The target is a Crp/Fnr family transcriptional regulator from Rubinisphaera, or possibly one domain of it.

Target sequence: MYECETNVANCPIFRDMSEQEREAVFQLCEIREFRRGVSVLIEGNDHPHGVWTIRSGHCEVVHQSPEVGEKQVNFLHSGAIFGEISFFDPRPHSATVRVVEPAELLFFPTEALTELQESQPRAAQQFILNMGRIMAQKLRRIDARLLAEMVVTAGLPSSR

The site spans strands around His58 and Phe75, a loop carrying His77, and helical stretches around Glu3 and Arg141. The binder is a nanobody, numbered sequentially along its chain.

Starting binder: EVQLVESGGGLVQPGGSLRLSCAASGGDSSLDDAGWFRQAPGKEREFVAAIDTSEGSTAYADSVKGRFTISADNSKNTAYLQMNSLKPEDTAVYYCAKADDGQYDDWGQGTLVTVSS

Here is the predicted structure of the unmutated complex.
């Protein structure tokens, strides 16, 4: 099995698609290259709306906190997606995504979904399912982290 | 869930070398997609190196290229970071992390590396 960086067909957004379906989605994507330090998404900005996938490179996800300023919450590399929350629920971006190693990304603009639905409705359906599965996995990981922090914060009797 | 434990940190003089280890246990303990990160006092955590053994690929931050080498031994569920020609700016807590679908979800507690004369 090839990984996302080596073969774009292996990126999770293309999971369970035929070659024709993957091509239909890919043709609507924009390929972008970013240098270290560039913010691809900026917290609070309303645009761009769409889904990004990382082919190569590394990014960090950061939030502004009133108490501590900018705080890193995650690191992403090849195969990861971001922007999916505002893709489904259009609001200003909830986090900044910044490049920490030079990156090549694919961008699927929100408005391209209508075109994909007209030209390849099965690809559009599978694309939405893939993002739903990825979001579910992310939510499970967040829940697990919150539970672990609650155990520590609750002061359960464990030596330190 | 998987647990990651770093070891091998310590005090070393500039120009010296250290080898860090990251042992995985529990859960899915394979380290076929792993990374090293570091955090210096008062600074944000930064990427150092990554390895994907299924693709046979590695990546390095510009600041460590040519000096640091990441490797993995999946028979031992262990990743390594060989650090050569160490500089005072390499002083940091070093973290091992395991990725799934491009997202680093599992992290170790860190090991301190101090480079000072």
């Amino acid at each position: 099995m090839y990984e996302c960086e080596t073969n774009v067909a292996n990126c999770p957004i293309f999971r369970d698609m035929s070659e024709q379906e993957r091509e239909a989605v890919f043709q609507l994507c924009e390929i972008r290259e970013f240098r270290r330090g560039v913010s691809v998404l900026i917290e609070g900005n309303d645009h761009p709306h769409g889904v990004w996938t990382i082919r190569s490179g590394h990014c960090e996800v950061v939030h502004q906190s009133p108490e501590v300023g900018e705080k890193q919450v995650n690191f992403l590399h090849s195969g990861a997606i971001f922007g999916e929350i505002s893709f489904f629920d259009p609001r200003p971006h909830s986090a900044t995504v910044r490049v920490v190693e030079p990156a090549e990304l694919l961008f699927f603009p929100t408005e391209a979904l209508t075109e994909l639905q007209e030209s390849q409705p099965r690809a559009a359906q599978q694309f939405i399912l893939n993002m739903g599965r990825i979001m579910a996995q992310k939510l499970r990981r967040i829940d697990a982290r919150l539970l672990a922090e609650m155990v520590v914060t609750a002061g359960l009797p464990s030596s330190r | 869930e998987v647990q990651l434990v770093e070891s091998g940190g310590g005090l070393v003089q500039p120009g010296g070398s250290l080898r860090l280890s990251c042992a995985a246990s529990g859960g899915d303990s394979s380290l076929d997609d792993a990374g090293w990160f570091r955090q210096a006092p008062g600074k944000e955590r930064e990427f150092v190196a990554a390895i994907d053994t299924s693709e046979g690929s590695t990546a390095y931050a510009d600041s460590v290229k040519g000096r640091f080498t990441i490797s993995a031994d999946n028979s031992k569920n262990t990743a390594y970071l060989q650090m050569n020609s160490l500089k005072p700016e390499d002083t940091a807590v070093y973290y091992c992390a395991k990725a799934d679908d491009g997202q680093y979800d599992d992290w170790g507690q860190g090991t301190l590396v101090t480079v000072s004369s």

Every structure and binding effect described here is computed, not measured. Each step edits the parent sequence, the best binder so far.

## Step 1: Positions 55, 99, 103 and 105

Binder Glu55 touches target Glu3 and Thr6, Ala99 meets His77, Gln103 meets Leu76 and Lys138, and Asp105 pairs with Arg141. Do Glu55Pro, Ala99Arg, Gln103Ser and Asp105Trp compromise recognition?

Yes, predicted recognition falls sharply. No reliable pose emerges, and no single edit can be blamed.

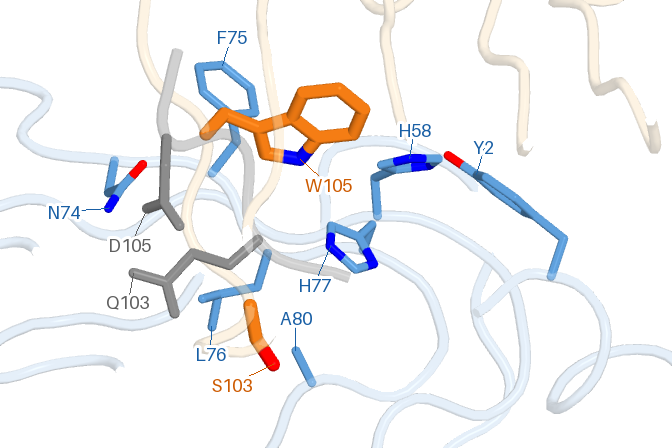
Gln103Ser and Asp105Trp with target Asn74, Phe75 and Leu76, showing old side chains in gray, new ones in orange and target residues in blue. These views use one predicted model apiece and draw its polar contacts as dashes; the text follows the consensus of the predictions, so the two can differ.

## Step 2: Positions 33 and 55

Binder Asp33 hydrogen-bonds to target His77, and Glu55 to Thr6. Can Asp33Leu with Glu55Arg be regarded as beneficial?

No, the pair is predicted to be detrimental. Arginine might seem suited to the target's nearby Glu3, but the binder's placement becomes uncertain.

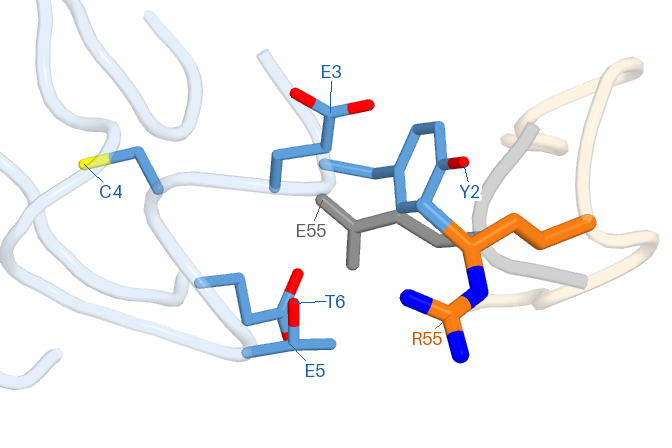
Glu55Arg with target Glu3, Glu5 and Thr6.

## Step 3: Positions 101 and 105

Binder Asp101 grazes target Ser78, Gly79, Ala80 and Gln137, while Asp105 forms a salt bridge with Arg141. Do Asp101Gln and Asp105Asn weaken the interaction?

No, the modelled interaction tightens, and both edits enter the parent sequence. Gln101 packs against target Pro12 and hydrogen-bonds to Gln137 and, backbone to backbone, Ala80. Asn105 still rests on Arg141. Thinning out the binder's acidic CDR3 loop may help.

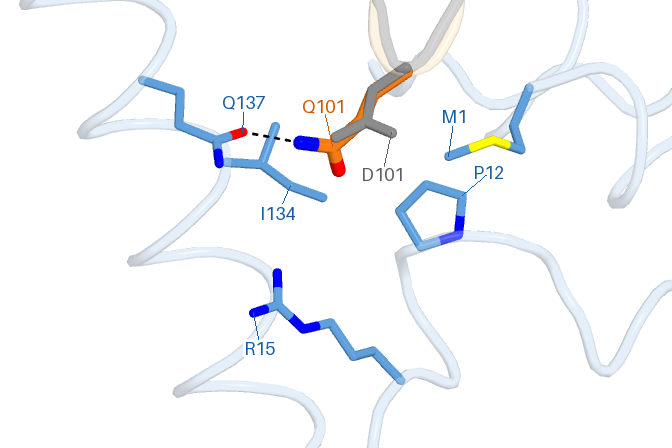
Asp101Gln with target Pro12 and Gln137.

## Step 4: Positions 33, 52, 55 and 104

Binder Asp33 bonds to target His77, Asp52 and Glu55 lean on Tyr2, and Tyr104 lies against His58, Phe75 and His77. What is the expected effect of Asp33Tyr, Asp52Thr, Glu55Ser and Tyr104Lys?

They are expected to diminish binding greatly, with no dependable pose. Losing the ring at 104 is one plausible cause.

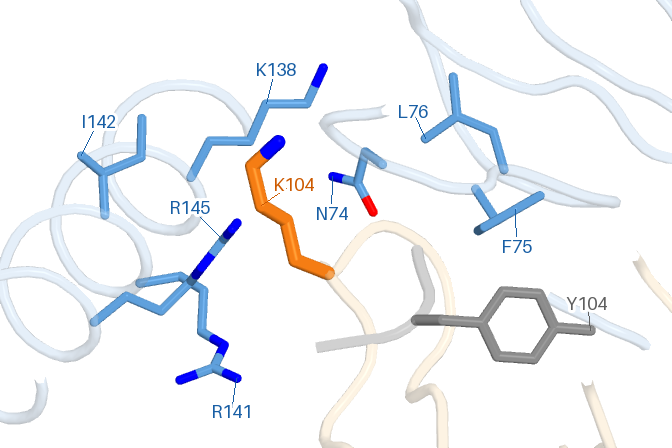
Tyr104Lys, overlaid on the parent's pose, with target Phe75 and Arg141.

## Step 5: Position 33

Binder Asp33 hydrogen-bonds to target His77. Does Asp33Glu compromise recognition?

Yes, predicted recognition is compromised. Glu33 packs against His77 without the hydrogen bond, and binder Ala99 also settles against it. The longer acid probably carries its charge beyond a useful position.

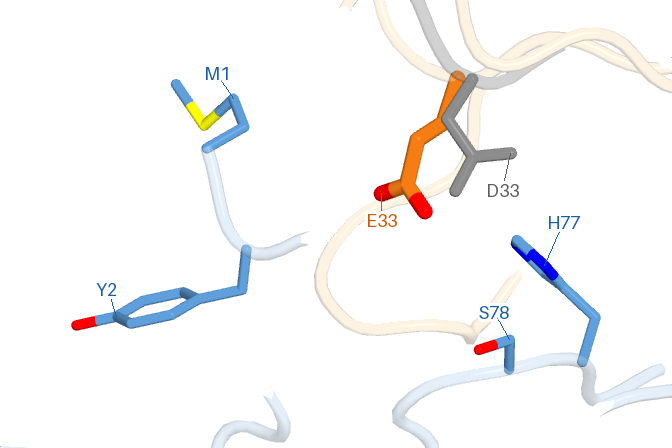
Asp33Glu with target His77 and Ser78.

## Step 6: Position 57

Binder Ser57 only brushes target Glu5. Can Ser57Gln be regarded as beneficial?

No, it is predicted to be inconsequential and is not kept. Glutamine reaches far enough to pack against Glu5, but this peripheral contact seems to add little.

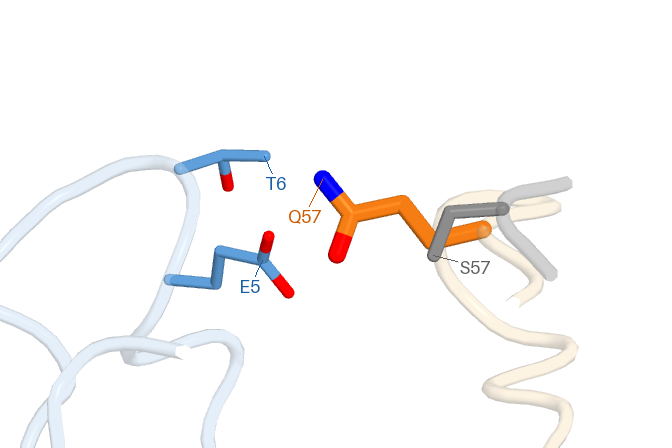
Ser57Gln with target Glu5 and Thr6.

## Step 7: Positions 102 and 106

Binder Gly102 shares a backbone hydrogen bond with target His77, and Asp106 skims Arg141. Do Gly102Leu and Asp106Tyr weaken the interaction?

Yes, the computed interaction weakens severely, and the pose is unresolved. Leucine may crowd a spot where glycine lets the two backbones meet.

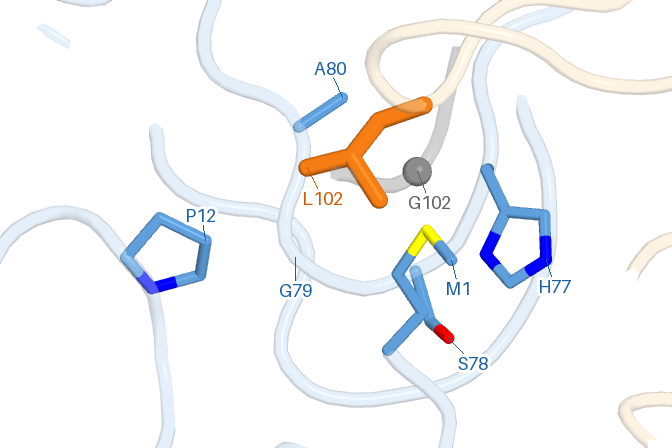
Gly102Leu with target His77, Ser78 and Gly79.

## Step 8: Positions 55 and 104

Binder Glu55 contacts target Tyr2 and Thr6. Tyr104 hydrogen-bonds to target His58 and the Phe75 backbone. What is the expected effect of Glu55Ser with Tyr104Met?

Binding is expected to diminish greatly, and no trustworthy pose remains. Methionine is hydrophobic but lacks tyrosine's flat ring and hydroxyl, though the edit at 55 may also contribute.

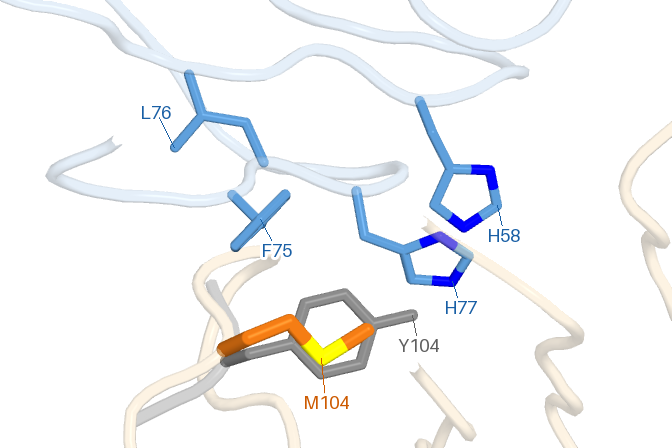
Tyr104Met with target His58, Phe75 and His77.

## Step 9: Positions 104 and 105

Binder Tyr104 packs against target His58, Phe75 and His77, and Asn105 against Arg141. Do Tyr104Asp and Asn105Gly compromise recognition?

Yes, predicted recognition suffers badly, and the binder cannot be placed reliably. Both edits remove packing surface, a likely reason.

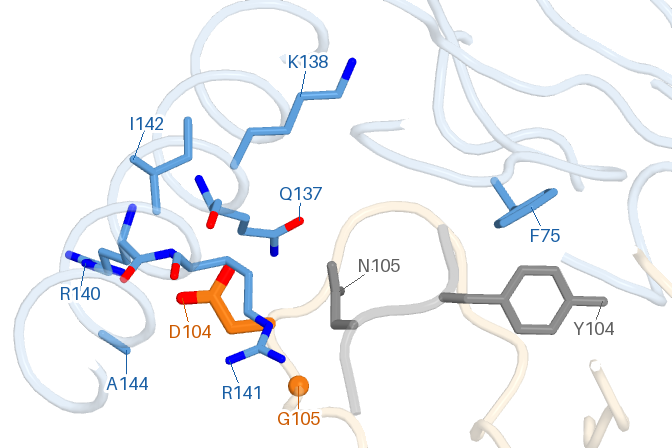
Tyr104Asp and Asn105Gly, overlaid on the parent's pose, with target Phe75 and Arg141.

## Step 10: Positions 102 and 105

Binder Gly102 bonds to the target's His77 backbone, and Asn105 rests on Arg141. Can Gly102Leu with Asn105Ile be regarded as beneficial?

No, the pair is predicted to be highly detrimental, with no clear pose. Suspicion falls on Leu102, shared with step 7, although it is never tested alone.

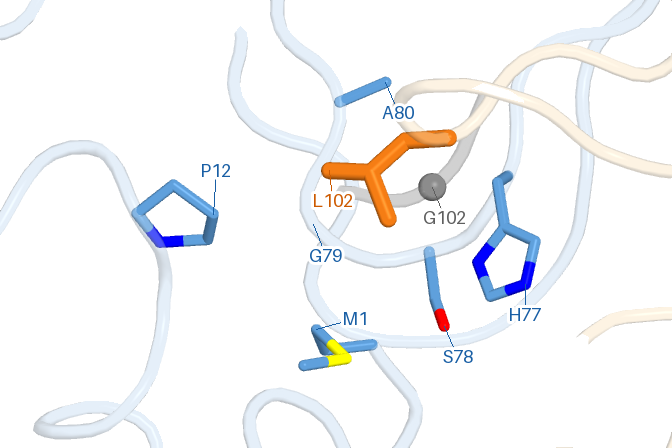
Gly102Leu with target His77, Gly79 and Ala80.

## Step 11: Positions 54 and 106

Binder Ser54 has no steady contact, and Asp106 skims target Arg141. Do Ser54Ile and Asp106Trp weaken the interaction?

No, the modelled interaction is essentially unaffected, and the parent sequence stands. Ile54 grazes target Glu3 and Trp106 packs against Arg141, suggesting that these edge positions tolerate bulk without rewarding it.

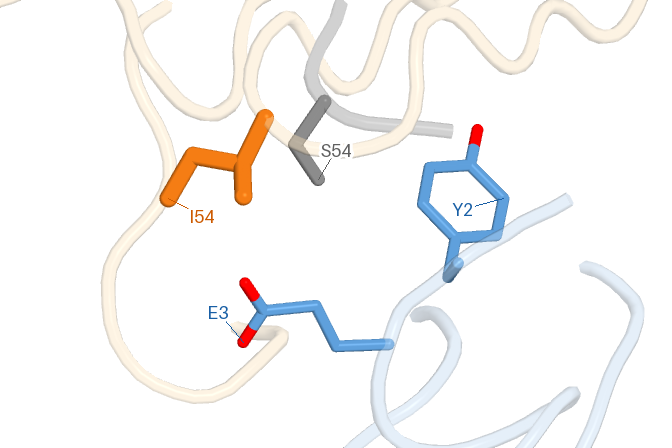
Ser54Ile with target Tyr2 and Glu3.

## Step 12: Positions 33, 57, 99 and 103

Binder Asp33 bonds to target His77, Ser57 brushes Glu5, Ala99 brushes His77, and Gln103 meets Asn74, Leu76 and Lys138. What is the expected effect of Asp33Val, Ser57Gln, Ala99Ser and Gln103Trp?

They are expected to enhance binding, and all are kept. Val33 packs against target His77 while Ser99 hydrogen-bonds to it, and Gln57 meets Tyr2. Trp103 adds target Ala80 to glutamine's contacts. Binder Asn105 gains a bond to target Asn74, while Gln101 loses its bond to Ala80. Broader nonpolar packing and a replacement partner for His77 may explain the shared gain.

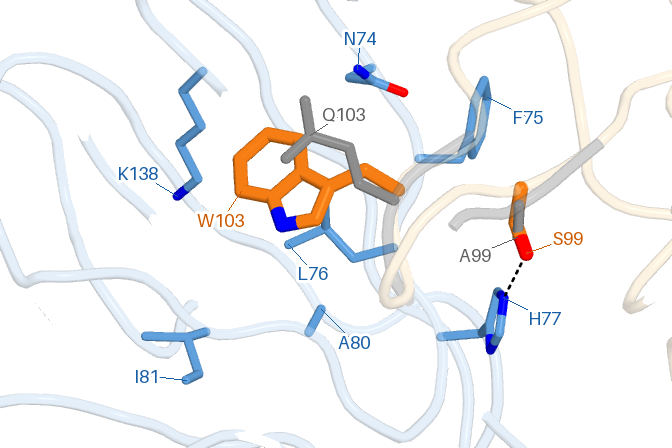
Gln103Trp and Ala99Ser with target Leu76, His77, Ala80 and Lys138.

## Step 13: Positions 33, 99, 100 and 102

Binder Val33, Ser99 and Gly102 all contact target His77, and Asp100 lightly touches Arg141. Do Val33Leu, Ser99Thr, Asp100Glu and Gly102Leu compromise recognition?

Yes, predicted recognition drops steeply, leaving no convincing pose. Every edit enlarges a side chain, so crowding around His77 is plausible.

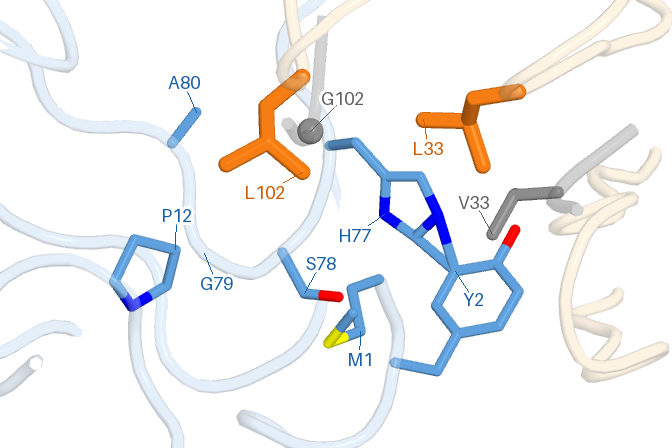
Gly102Leu and Val33Leu with target Met1, His77 and Ser78.

## Step 14: Position 101

Binder Gln101 hydrogen-bonds to target Gln137. Can Gln101Asp be regarded as beneficial?

Yes, this reversion is predicted to be beneficial and is kept. Asp101 now forms a salt bridge with target Arg141, probably supplying the gain. Binder Trp103 reaches target Phe82, and Asn105 trades Asn74 for a backbone hydrogen bond to Arg145. Aspartate had no such bridge before step 3, so its value seems to depend on its neighbours.

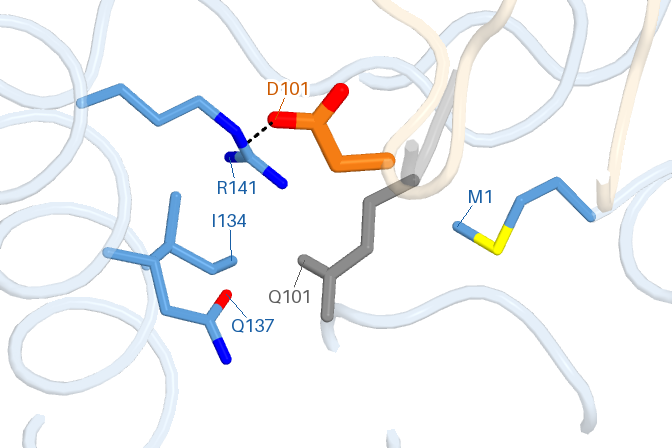
Gln101Asp with target Gln137 and Arg141.

## Step 15: Positions 100, 102, 104 and 105

Binder Asp100 pairs with target Arg141, Gly102 bonds to His77, Tyr104 to His58 and Phe75, and Asn105 to Arg145. Do Asp100Gln, Gly102Thr, Tyr104Leu and Asn105Gln weaken the interaction?

Yes, the computed interaction is far weaker, with no settled pose. A charge, a ring and glycine's flexibility vanish together, and any could matter.

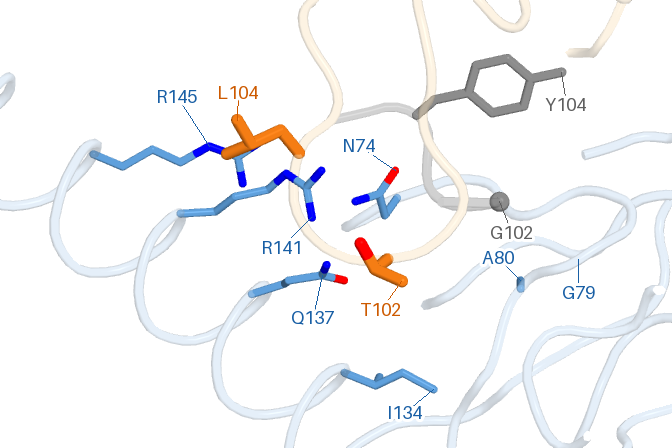
Tyr104Leu and Gly102Thr, overlaid on the parent's pose, with target Asn74, Ala80 and Arg141.

## Step 16: Positions 50 and 102

Binder Ala50 grazes target Tyr2 and His58, and Gly102 bonds to His77. What is the expected effect of Ala50His with Gly102Ser?

Binding is expected to diminish greatly. His50 packs against target His58 and His77, and Ser102 keeps the backbone bond while adding bonds to Ser78 and Ala80. However, binder Val33 loses target His77, and Asp52 and Gln57 lose Tyr2. The added bulk may displace these neighbours.

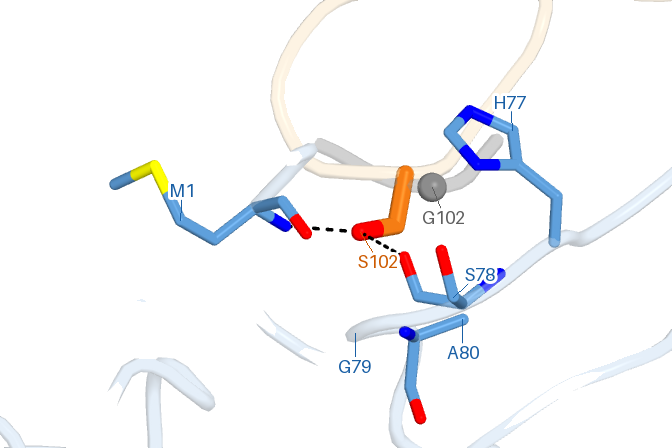
Gly102Ser with target His77, Ser78 and Ala80.

## What the target asks of a binder

The best design comes from step 14, carries Asp33Val, Ser57Gln, Ala99Ser, Gln103Trp and Asp105Asn, and is predicted to bind far better than the start.

Final binder: EVQLVESGGGLVQPGGSLRLSCAASGGDSSLDVAGWFRQAPGKEREFVAAIDTSEGQTAYADSVKGRFTISADNSKNTAYLQMNSLKPEDTAVYYCAKSDDGWYNDWGQGTLVTVSS

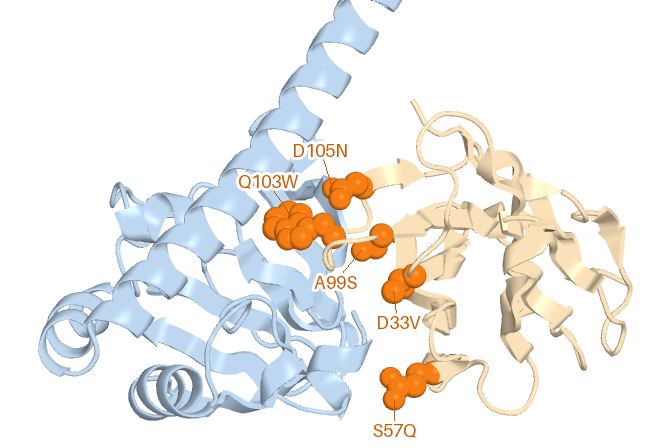
The final complex, with the target pale blue, the binder pale orange and side chains that differ from the start as orange spheres.

The predictions favor a CDR3 loop lying closely along target residues 75 to 77. Binder Gly102 and Tyr104 make the backbone bonds, and Tyr104's ring packs against target His58, Phe75 and His77. Every variant replacing either fares much worse, though always alongside other edits. Binder framework residues Phe37, Arg45 and Trp107 also cover target Phe75.

Around this core, the models favor a large aromatic at binder 103 against target Leu76, Ala80 and Phe82, acids at 100 and 101 facing Arg141, and neutral asparagine at 105. Target His77 appears best served by compact partners, valine at 33 and serine at 99.

The predictions argue against glutamate at binder 33, added bulk around target His77, and losing the ring at binder 104. Extra contacts at the rim bring little predicted benefit on their own.